# Minibinder substitutions against a methionine sulfoxide reductase

The target was peptide-methionine (R)-S-oxide reductase from Spirochaetota, possibly a single domain of it.

Target sequence: MLSENEWKERLTPFQYYILREKGTERAFTGKYDKFYEEGIYYSAATGQPLFNSKAKFNSGTGWPSFYEPISSNAVILKEDNSLFMRRVEVLDSSSGSHLGHVFDDGPPPTGLRYCINSASLIFVPEGEEPPPIVKEYLRKYRK

Starting binder sequence: SREQRLRRNIRDFKRFIPGLRRALRAAQRRLRHASGGVRDATQALIQHIKNELEFMQAHLRYSQRQLRITLAQLAQ

This is the structural model for those sequences.
């Protein structure tokens, strides 16, 4: 497990705020909000695959939305009773880094809406070479 | 059902928004008398509550829109 100082070296300050300090980017400011290219979304913290573009839909909320993760073990769901509302926090399973929240008001087929911060993700277009962080993750954990 | 889940979520969002507004006003009042580390913590709380309000309002609008779409589809 990396220390928080190691995370600060690895991540931009804004990525650290989102992934480690459980921040939320402002609505309609994330680069993947109005973004519908085909490909895979990976954890910006670890390079772990998280979402397929096929599951992305337009929620109109100002955050990227997916109706399911790329696999059942890609994320960890944690009850979040912070301040004013019970929510279910979504973490990447590789590092426990904060991605966003999931709701049960989403579209078919799952009825779920994973509301995810763009800053928690790295997108790799279909057929393109992934960046080193993603390649290292895949080499180590997906033979 | 999808209609039932949407109606529940709309009720929940509507219930919590007034409480968030009250908490914001209370935190802003406390800031007027805060100093040192307590002031920094109160400012962070204020920003957190503002972000939560934006979040709740966006999701309320989403759920209301989805409910309208769902009811229109059922009426066909």
């Amino acid at each position: 497990m990396l220390s928080e100082n190691e995370w600060k070296e690895r991540l931009t300050p804004f990525q650290y705020y989102i992934l480690r300090e459980k921040g939320t980017e402002r609505a309609f400011t994330g680069k993947y909000d109005k973004f519908y290219e085909e490909g895979i979304y990976y954890s910006a913290a670890t390079g772990q695959p998280l979402f397929n573009s096929k599951a992305k839909f337009n929620s109109g909320t100002g955050w990227p939305s997916f109706y399911e993760p790329i696999s059942s073990n890609a994320v960890i769901l944690k009850e979040d009773n912070s301040l004013f509302m019970r929510r279910v926090e979504v973490l990447d399973s590789s590092s426990g880094s904060h991605l966003g929240h999931v709701f049960d008001d989403g579209p078919p087929p799952t009825g779920l809406r994973y509301c995810i911060n763009s800053a928690s993700l790295i997108f790799v277009p279909e057929g393109e070479e992934p960046p080193p962080i993603v390649k290292e993750y895949l080499r180590k954990y997906r033979k | 059902s999808r209609e039932q889940r949407l109606r529940r979520n709309i009720r929940d969002f509507k219930r919590f928004i007034p409480g968030l507004r009250r908490a914001l006003r209370a935190a802003q009042r406390r800031l007027r008398h805060a100093s040192g580390g307590v002031r920094d913590a109160t400012q962070a709380l204020i920003q957190h509550i503002k972000n939560e309000l934006e979040f709740m309002q966006a999701h309320l609008r989403y759920s209301q829109r989805q409910l309208r779409i769902t009811l229109a589809q059922l009426a066909q």

All structures, and the effect of every sequence change, were computationally predicted rather than measured.

## Trial 1: Phe16 to Leu

With Phe16 changed to Leu, the binder was predicted to bind much as before. Either side chain, on the binder's first helix, lay against the target's Phe84 and Met85, suggesting that this greasy loop needed a hydrophobic partner but not necessarily a ring. The starting design remained the running best.

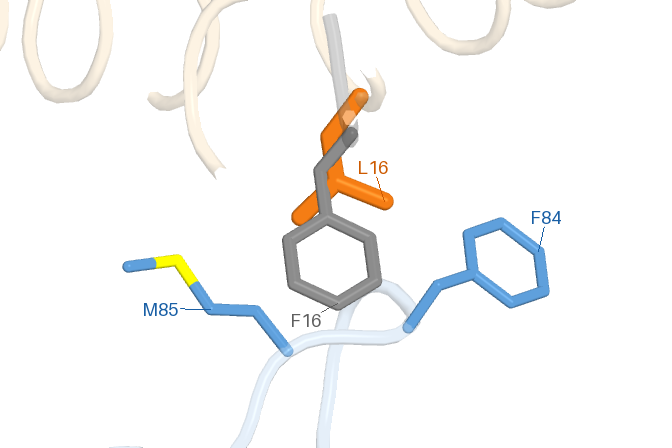
Phe16 to Leu beside the target's Phe84 and Met85, with the old side chain gray, the new one orange and target residues blue. Here and below, any dashes link polar atoms that lie close in one sampled model; the text counts only contacts that most of the models share.

## Trial 2: Asn9 to Arg

Changing Asn9 to Arg left the modelled binder about as sticky as before. A hydrogen bond from the first helix to the target's Asp104 became a salt bridge. Added charge may bring little where the binder's Arg8 already pairs with that aspartate. Asn9 stayed.

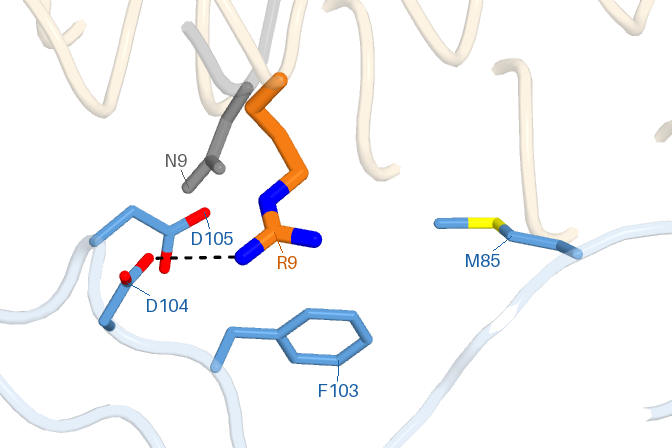
Asn9 to Arg near the target's Phe103, Asp104 and Asp105.

## Trial 3: Arg5 to Tyr

The Arg5 to Tyr variant was expected to bind more weakly than the running best. Arg5 had rested against the target's Asp104 and hydrogen-bonded to its backbone, whereas tyrosine could not be placed reliably. A bulky ring may suit this acidic loop poorly, though the uncertain placement left the cause open. Arg5 was kept.

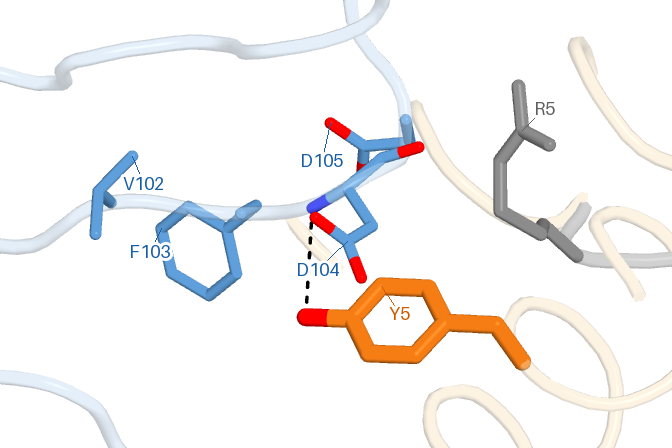
Arg5 to Tyr near the target's Phe103, Asp104 and Asp105.

## Trial 4: Leu6 to Phe and Ala23 to Pro

Changing Leu6 to Phe and Ala23 to Pro did essentially nothing to predicted binding. Phe6 leaned on the target's Asp105 as leucine had, and Pro23 grazed Phe84, where alanine had made no lasting contact. The binder's Glu52 gained a hydrogen bond to the target's Thr24, while its Asn9 and Ser63 lost theirs to Asp104 and Asp105. Neither substitution was kept.

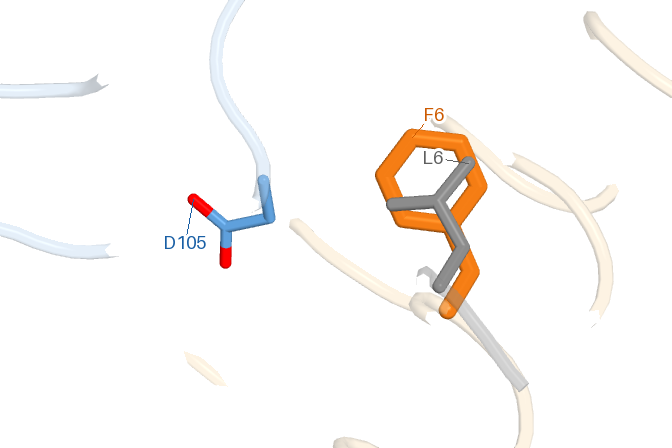
Leu6 to Phe beside the target's Asp105.

## Trial 5: Arg2 to Gly and Tyr62 to Phe

The binder bearing Arg2 to Gly and Tyr62 to Phe stuck worse than the running best in the prediction. Gly2 gave up arginine's hydrogen bond to the backbone of the target's Gly106. On the second helix, Phe62 kept tyrosine's packing but, lacking a hydroxyl, lost the bond to the target's Asp105 backbone. Either loss could have outweighed new bonds from the binder's Asn51 and Glu52 to the target's Thr24. The pair was dropped.

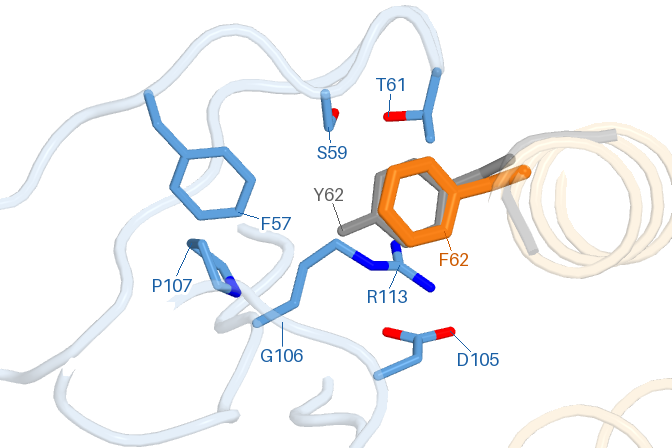
Tyr62 to Phe among the target's Ser59, Thr61, Asp105 and Arg113.

## Trial 6: Phe55 to Tyr and Ala58 to Gly

With Phe55 changed to Tyr and Ala58 to Gly, the target was predicted to be held far more tightly. Phe55, on the second helix, had touched the target's Trp63, Arg87 and Phe103. Tyr55 instead nestled among Thr24, Trp63, His101 and Cys115, hydrogen-bonding to the side chain and backbone of His101. Gly58 lost alanine's contact with Trp63 and only brushed Thr61.

The binder's His48 and Asn51 also gained hydrogen bonds, to the target's Tyr17 and Thr24 backbone respectively. A hydroxyl finding polar partners was a plausible explanation, but this trial could not separate the substitutions. Both entered the running best.

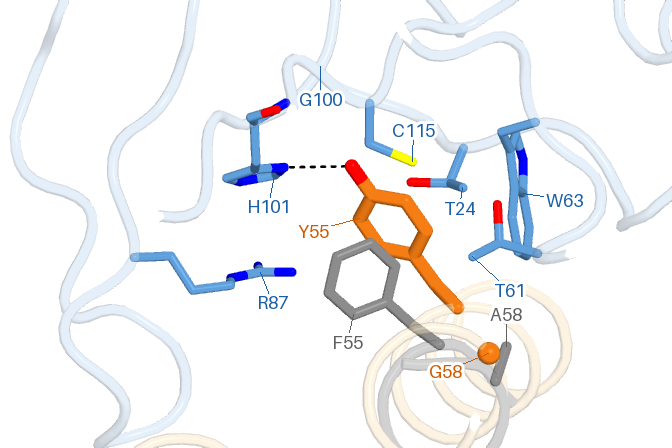
Phe55 to Tyr and Ala58 to Gly near the target's Thr24, Thr61, Trp63, His101 and Cys115.

## Trial 7: Asn51 to Ser

With Asn51 changed to Ser, the binder was predicted to bind much less avidly. Serine kept the contact and backbone hydrogen bond with the target's Thr24 but no longer reached Arg26, which formed a salt bridge with the binder's Glu54. The longer amide may have covered this loop better, although the contacts hardly explained so large a drop. Asn51 stayed.

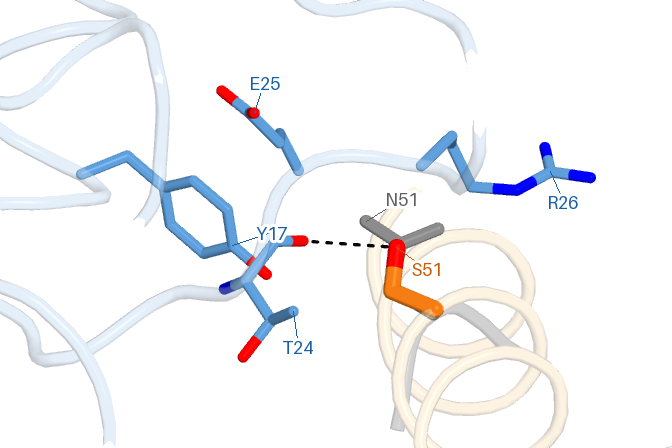
Asn51 to Ser beside the target's Thr24, Glu25 and Arg26.

## Trial 8: Asp12 to Pro

Changing Asp12 to Pro made the modelled binder far less sticky. Proline met the target's Met85, where aspartate had no stable contact, but the binder's His48 and Asn51 lost their hold on the target's Tyr17 and Thr24. Proline cannot donate a backbone hydrogen bond, so it may have distorted the first helix and shifted the whole binder. Asp12 was kept.

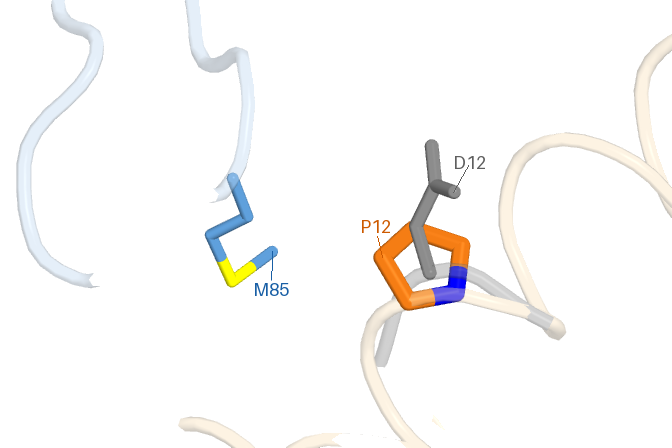
Asp12 to Pro beside the target's Met85.

## Trial 9: Tyr55 to Phe

The Tyr55 to Phe variant was expected to bind far more weakly than the running best. The ring lost its hydrogen bonds to the target's His101 and returned to Trp63, Arg87 and Phe103. Because the binder's Gly58 was still present, glycine alone could not account for the gain in trial 6. In this background, the hydroxyl apparently held the ring beside His101 and Cys115. Tyr55 stayed.

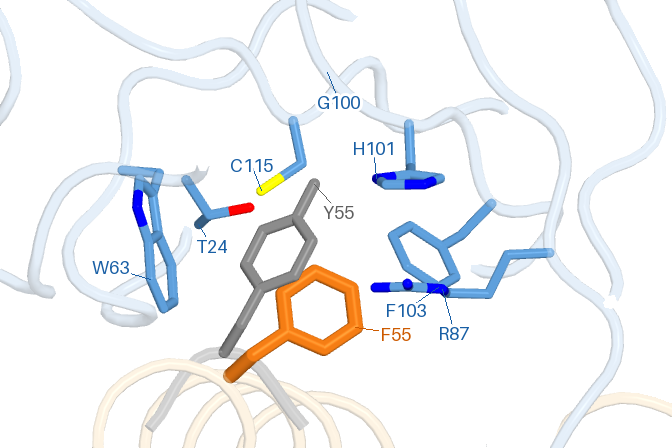
Tyr55 to Phe among the target's Trp63, Arg87, His101, Phe103 and Cys115.

## Trial 10: Pro18 to Val

Changing Pro18 to Val improved predicted binding. Neither residue made steady contact with the target. The binder's Phe16 newly reached the target's Arg87, while its Met56 left Met85 and its Tyr62 lost the bond to the Asp105 backbone. These shifts offered no clear explanation, but removing a proline may have regularized the first helix. Val18 joined the running best.

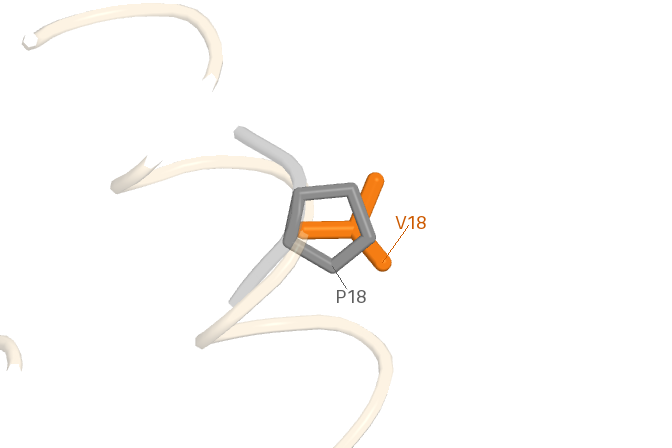
Pro18 to Val, with no target residue close enough to be drawn.

## Trial 11: Phe13 to His and Tyr62 to Trp

The binder bearing Phe13 to His and Tyr62 to Trp stuck far worse than the running best in the prediction. The more polar His13 kept contact with the target's Phe103 but lost Met85. Trp62 gained hydrogen bonds to the target's Asp105 but lost Thr61, and the binder's Arg2 released the Asp105 backbone. Poorer packing at either position may have been responsible. Both substitutions were dropped.

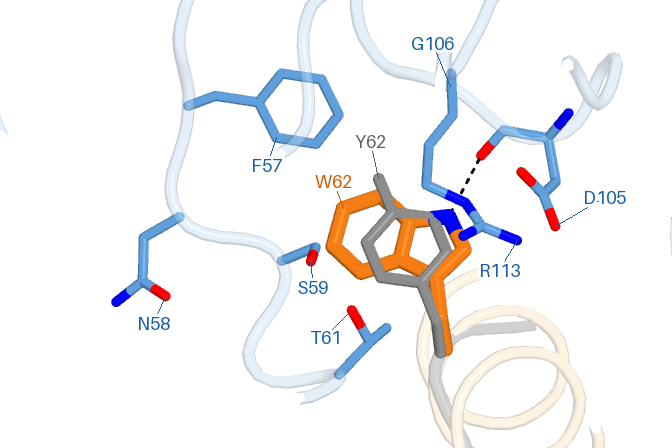
Tyr62 to Trp among the target's Phe57, Ser59, Thr61, Asp105 and Arg113.

## Trial 12: Glu52 to Leu

With Glu52 changed to Leu, the target was predicted to be held more weakly. Glutamate, on the second helix, had a hydrogen bond to the target's Thr24 and a salt bridge with Arg87. Leucine could form neither and only skimmed those residues, and the binder's Tyr55 lost a bond to the target's Cys115 backbone. The site seemed to favor an acidic partner, and Glu52 stayed.

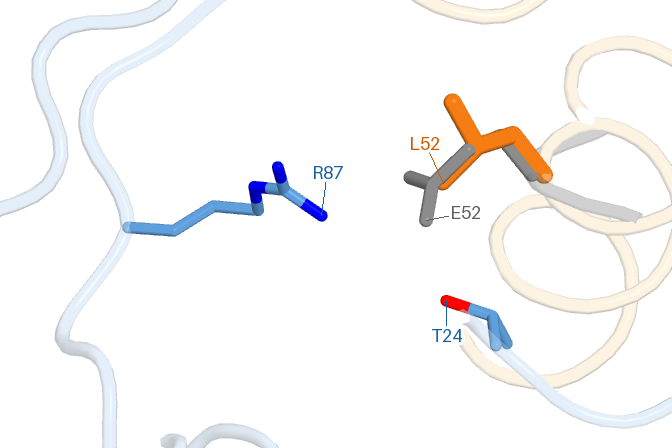
Glu52 to Leu beside the target's Thr24 and Arg87.

## Trial 13: Glu52 to Lys and Arg61 to Lys

With Glu52 and Arg61 both changed to Lys, the binder was predicted to bind much less avidly. Lys52 put a positive charge beside the target's Arg87, and Lys61 lost arginine's faint contact with Phe28 and Thr61. The binder's Asn51 and Tyr55 also lost bonds to the target's backbone. Repulsion at position 52 would fit the leucine result, though Lys61 may have contributed. Neither was kept.

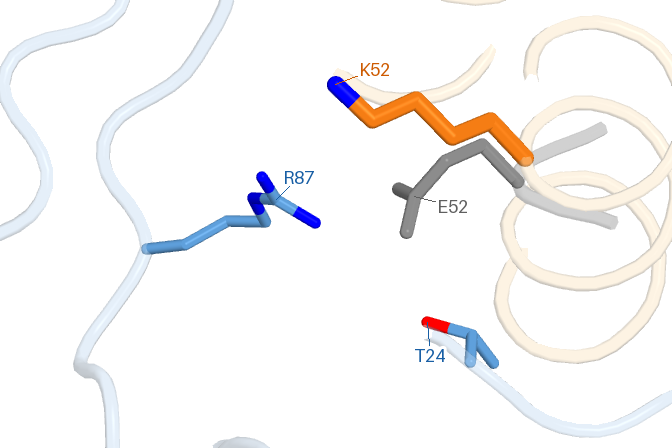
Glu52 to Lys beside the target's Thr24 and Arg87.

## Trial 14: Arg5 to Ser

Changing Arg5 to Ser left the modelled binder neither more nor less sticky. In this running best, arginine only grazed the target's Asp104, and serine did likewise. The earlier tyrosine penalty may therefore have reflected bulk, or a contact that had since faded. Arg5 remained.

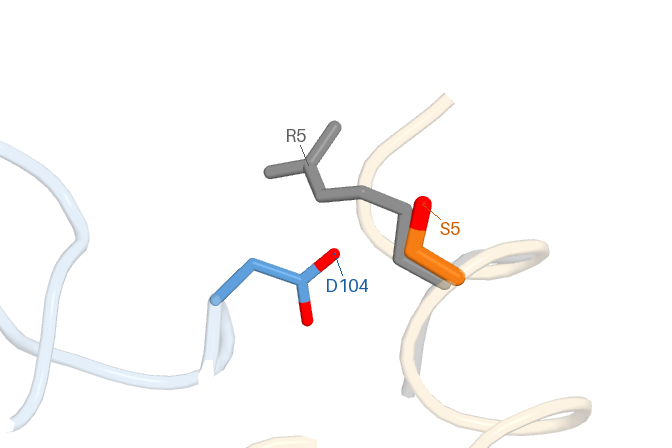
Arg5 to Ser beside the target's Asp104.

## Trial 15: Phe16 to Val and Leu20 to Tyr

The variant with Phe16 to Val and Leu20 to Tyr was expected to bind far more weakly than the running best. Val16 still touched the target's Phe84 and Met85 but fell short of Arg87. Tyr20 brushed Ser82, Leu83 and Phe84, where leucine had no persistent contact. The binder's His48 and Tyr55 lost hydrogen bonds, suggesting that the altered bulk on the first helix had unsettled the second. The pair was dropped.

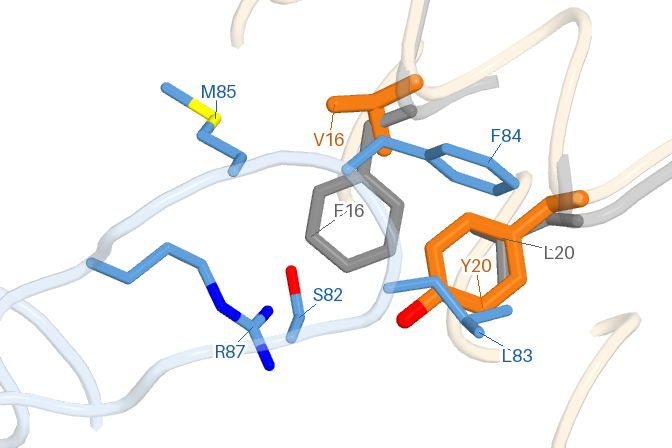
Phe16 to Val and Leu20 to Tyr near the target's Leu83, Phe84, Met85 and Arg87.

## Trial 16: Arg15 to Met and Tyr62 to His

Changing Arg15 to Met and Tyr62 to His sharply reduced predicted binding. Met15 lost a slight contact with the target's Phe84. His62 hydrogen-bonded to the target's Asp105 and Arg113 but no longer reached Phe57, and the binder's Arg2 lost its bond to the Asp105 backbone. Tyrosine may have filled this site better, though every replacement for it came with another substitution. Neither change was kept.

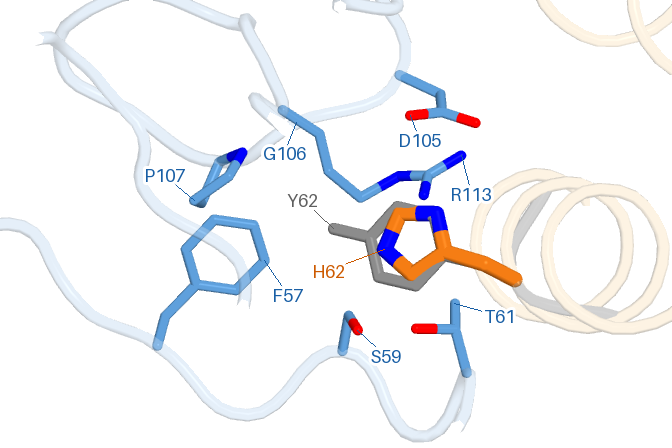
Tyr62 to His among the target's Phe57, Thr61, Asp105 and Arg113.

## Trial 17: His59 to Ser

The binder bearing His59 to Ser stuck better than the running best in the prediction. Serine preserved the hydrogen bond to the target's Arg113 while giving up histidine's packing against Phe103 and Cys115. The binder's Met56 now reached the target's Phe103, and its Asn51 reached Arg26. A smaller polar side chain may have let the second helix settle more snugly. The substitution joined the running best.

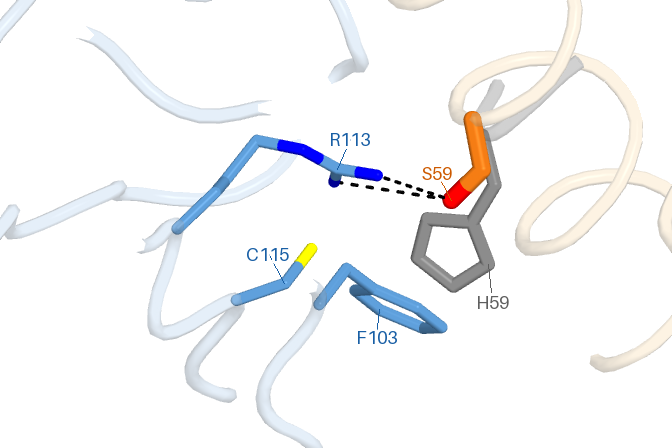
His59 to Ser near the target's Phe103, Arg113 and Cys115.

## Trial 18: Gln4 to Arg and Tyr55 to Phe

With Gln4 changed to Arg and Tyr55 to Phe, the target was predicted to be held about equally tightly. Neither residue at position 4 engaged the target. Phe55 lost the hydrogen bonds to the target's His101 and Cys115 but, unlike in trial 9, stayed among Thr24, Trp63, His101, Phe103 and Cys115. Perhaps the binder's Val18 and Ser59 now let the ring sit there without a hydroxyl, although compensation by Arg4 could not be excluded. The running best was unchanged.

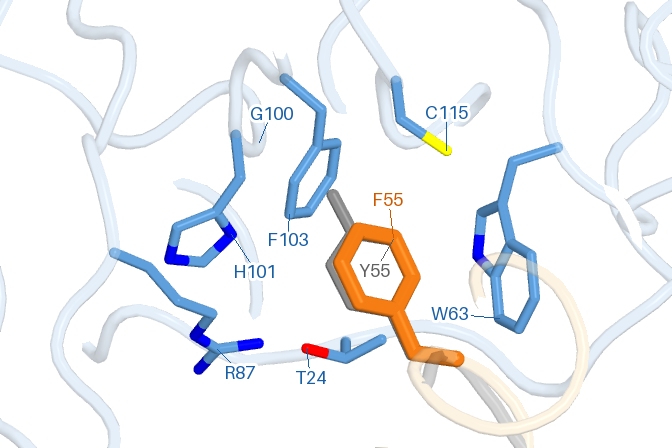
Tyr55 to Phe among the target's Thr24, Trp63, His101, Phe103 and Cys115.

## Trial 19: Gly58 to Leu

With Gly58 changed to Leu, the binder was predicted to bind much as before. Leucine lay against the target's Phe28, Thr61 and Trp63, where glycine had only grazed Thr61. There appeared to be room for a larger side chain, but little reward for it. Gly58 stayed.

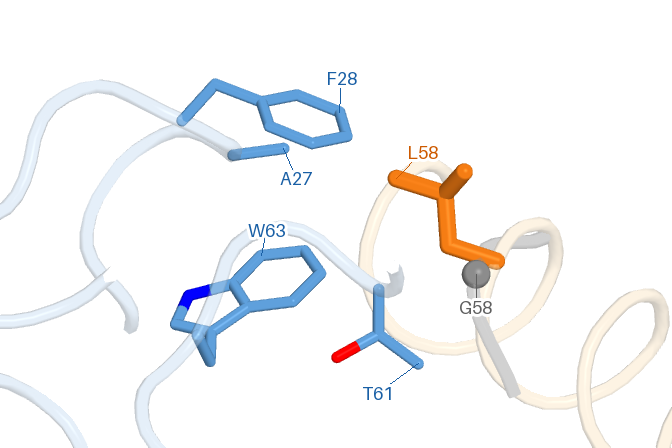
Gly58 to Leu near the target's Phe28, Thr61 and Trp63.

## The final design and what the target favored

The best design overall came from trial 17 and carried Pro18 to Val, Phe55 to Tyr, Ala58 to Gly and His59 to Ser. It was predicted to bind far better than the starting design, with a confidently modelled interface.

Final binder sequence: SREQRLRRNIRDFKRFIVGLRRALRAAQRRLRHASGGVRDATQALIQHIKNELEYMQGSLRYSQRQLRITLAQLAQ

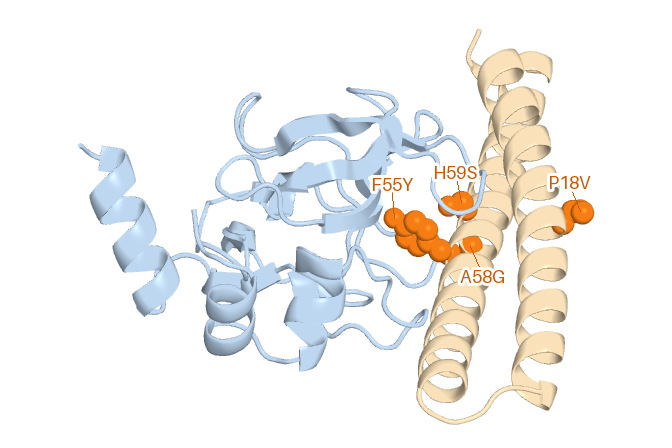
The final complex, with the target pale blue, the binder pale orange and side chains that differ from the start shown as orange spheres.

The predictions favored an interface centered on the binder's second helix, with an aromatic ring at position 55 seated among the target's Trp63, His101 and Cys115. Tyrosine was the safer choice, since phenylalanine matched it in only one background. They also favored asparagine at 51 against the target's Thr24 and Arg26, glutamate at 52 opposite Arg87, and a small hydrogen-bonding residue at 59 facing Arg113. Tyrosine at 62 looked worth keeping, on less direct evidence, while position 58 accepted glycine or leucine.

On the binder's first helix, the models favored keeping sizeable hydrophobic residues at 13 and 16 against the target's Phe103 and Met85, with polar residues at 8 and 9 facing Asp104. They argued against proline at 12 or 18, tyrosine at 5, serine at 51, and a hydrophobic or positive residue at 52. Added contacts alone did not reliably improve predicted binding, and several of the largest losses coincided with a loosened hold by the binder's His48, Asn51 or Tyr55.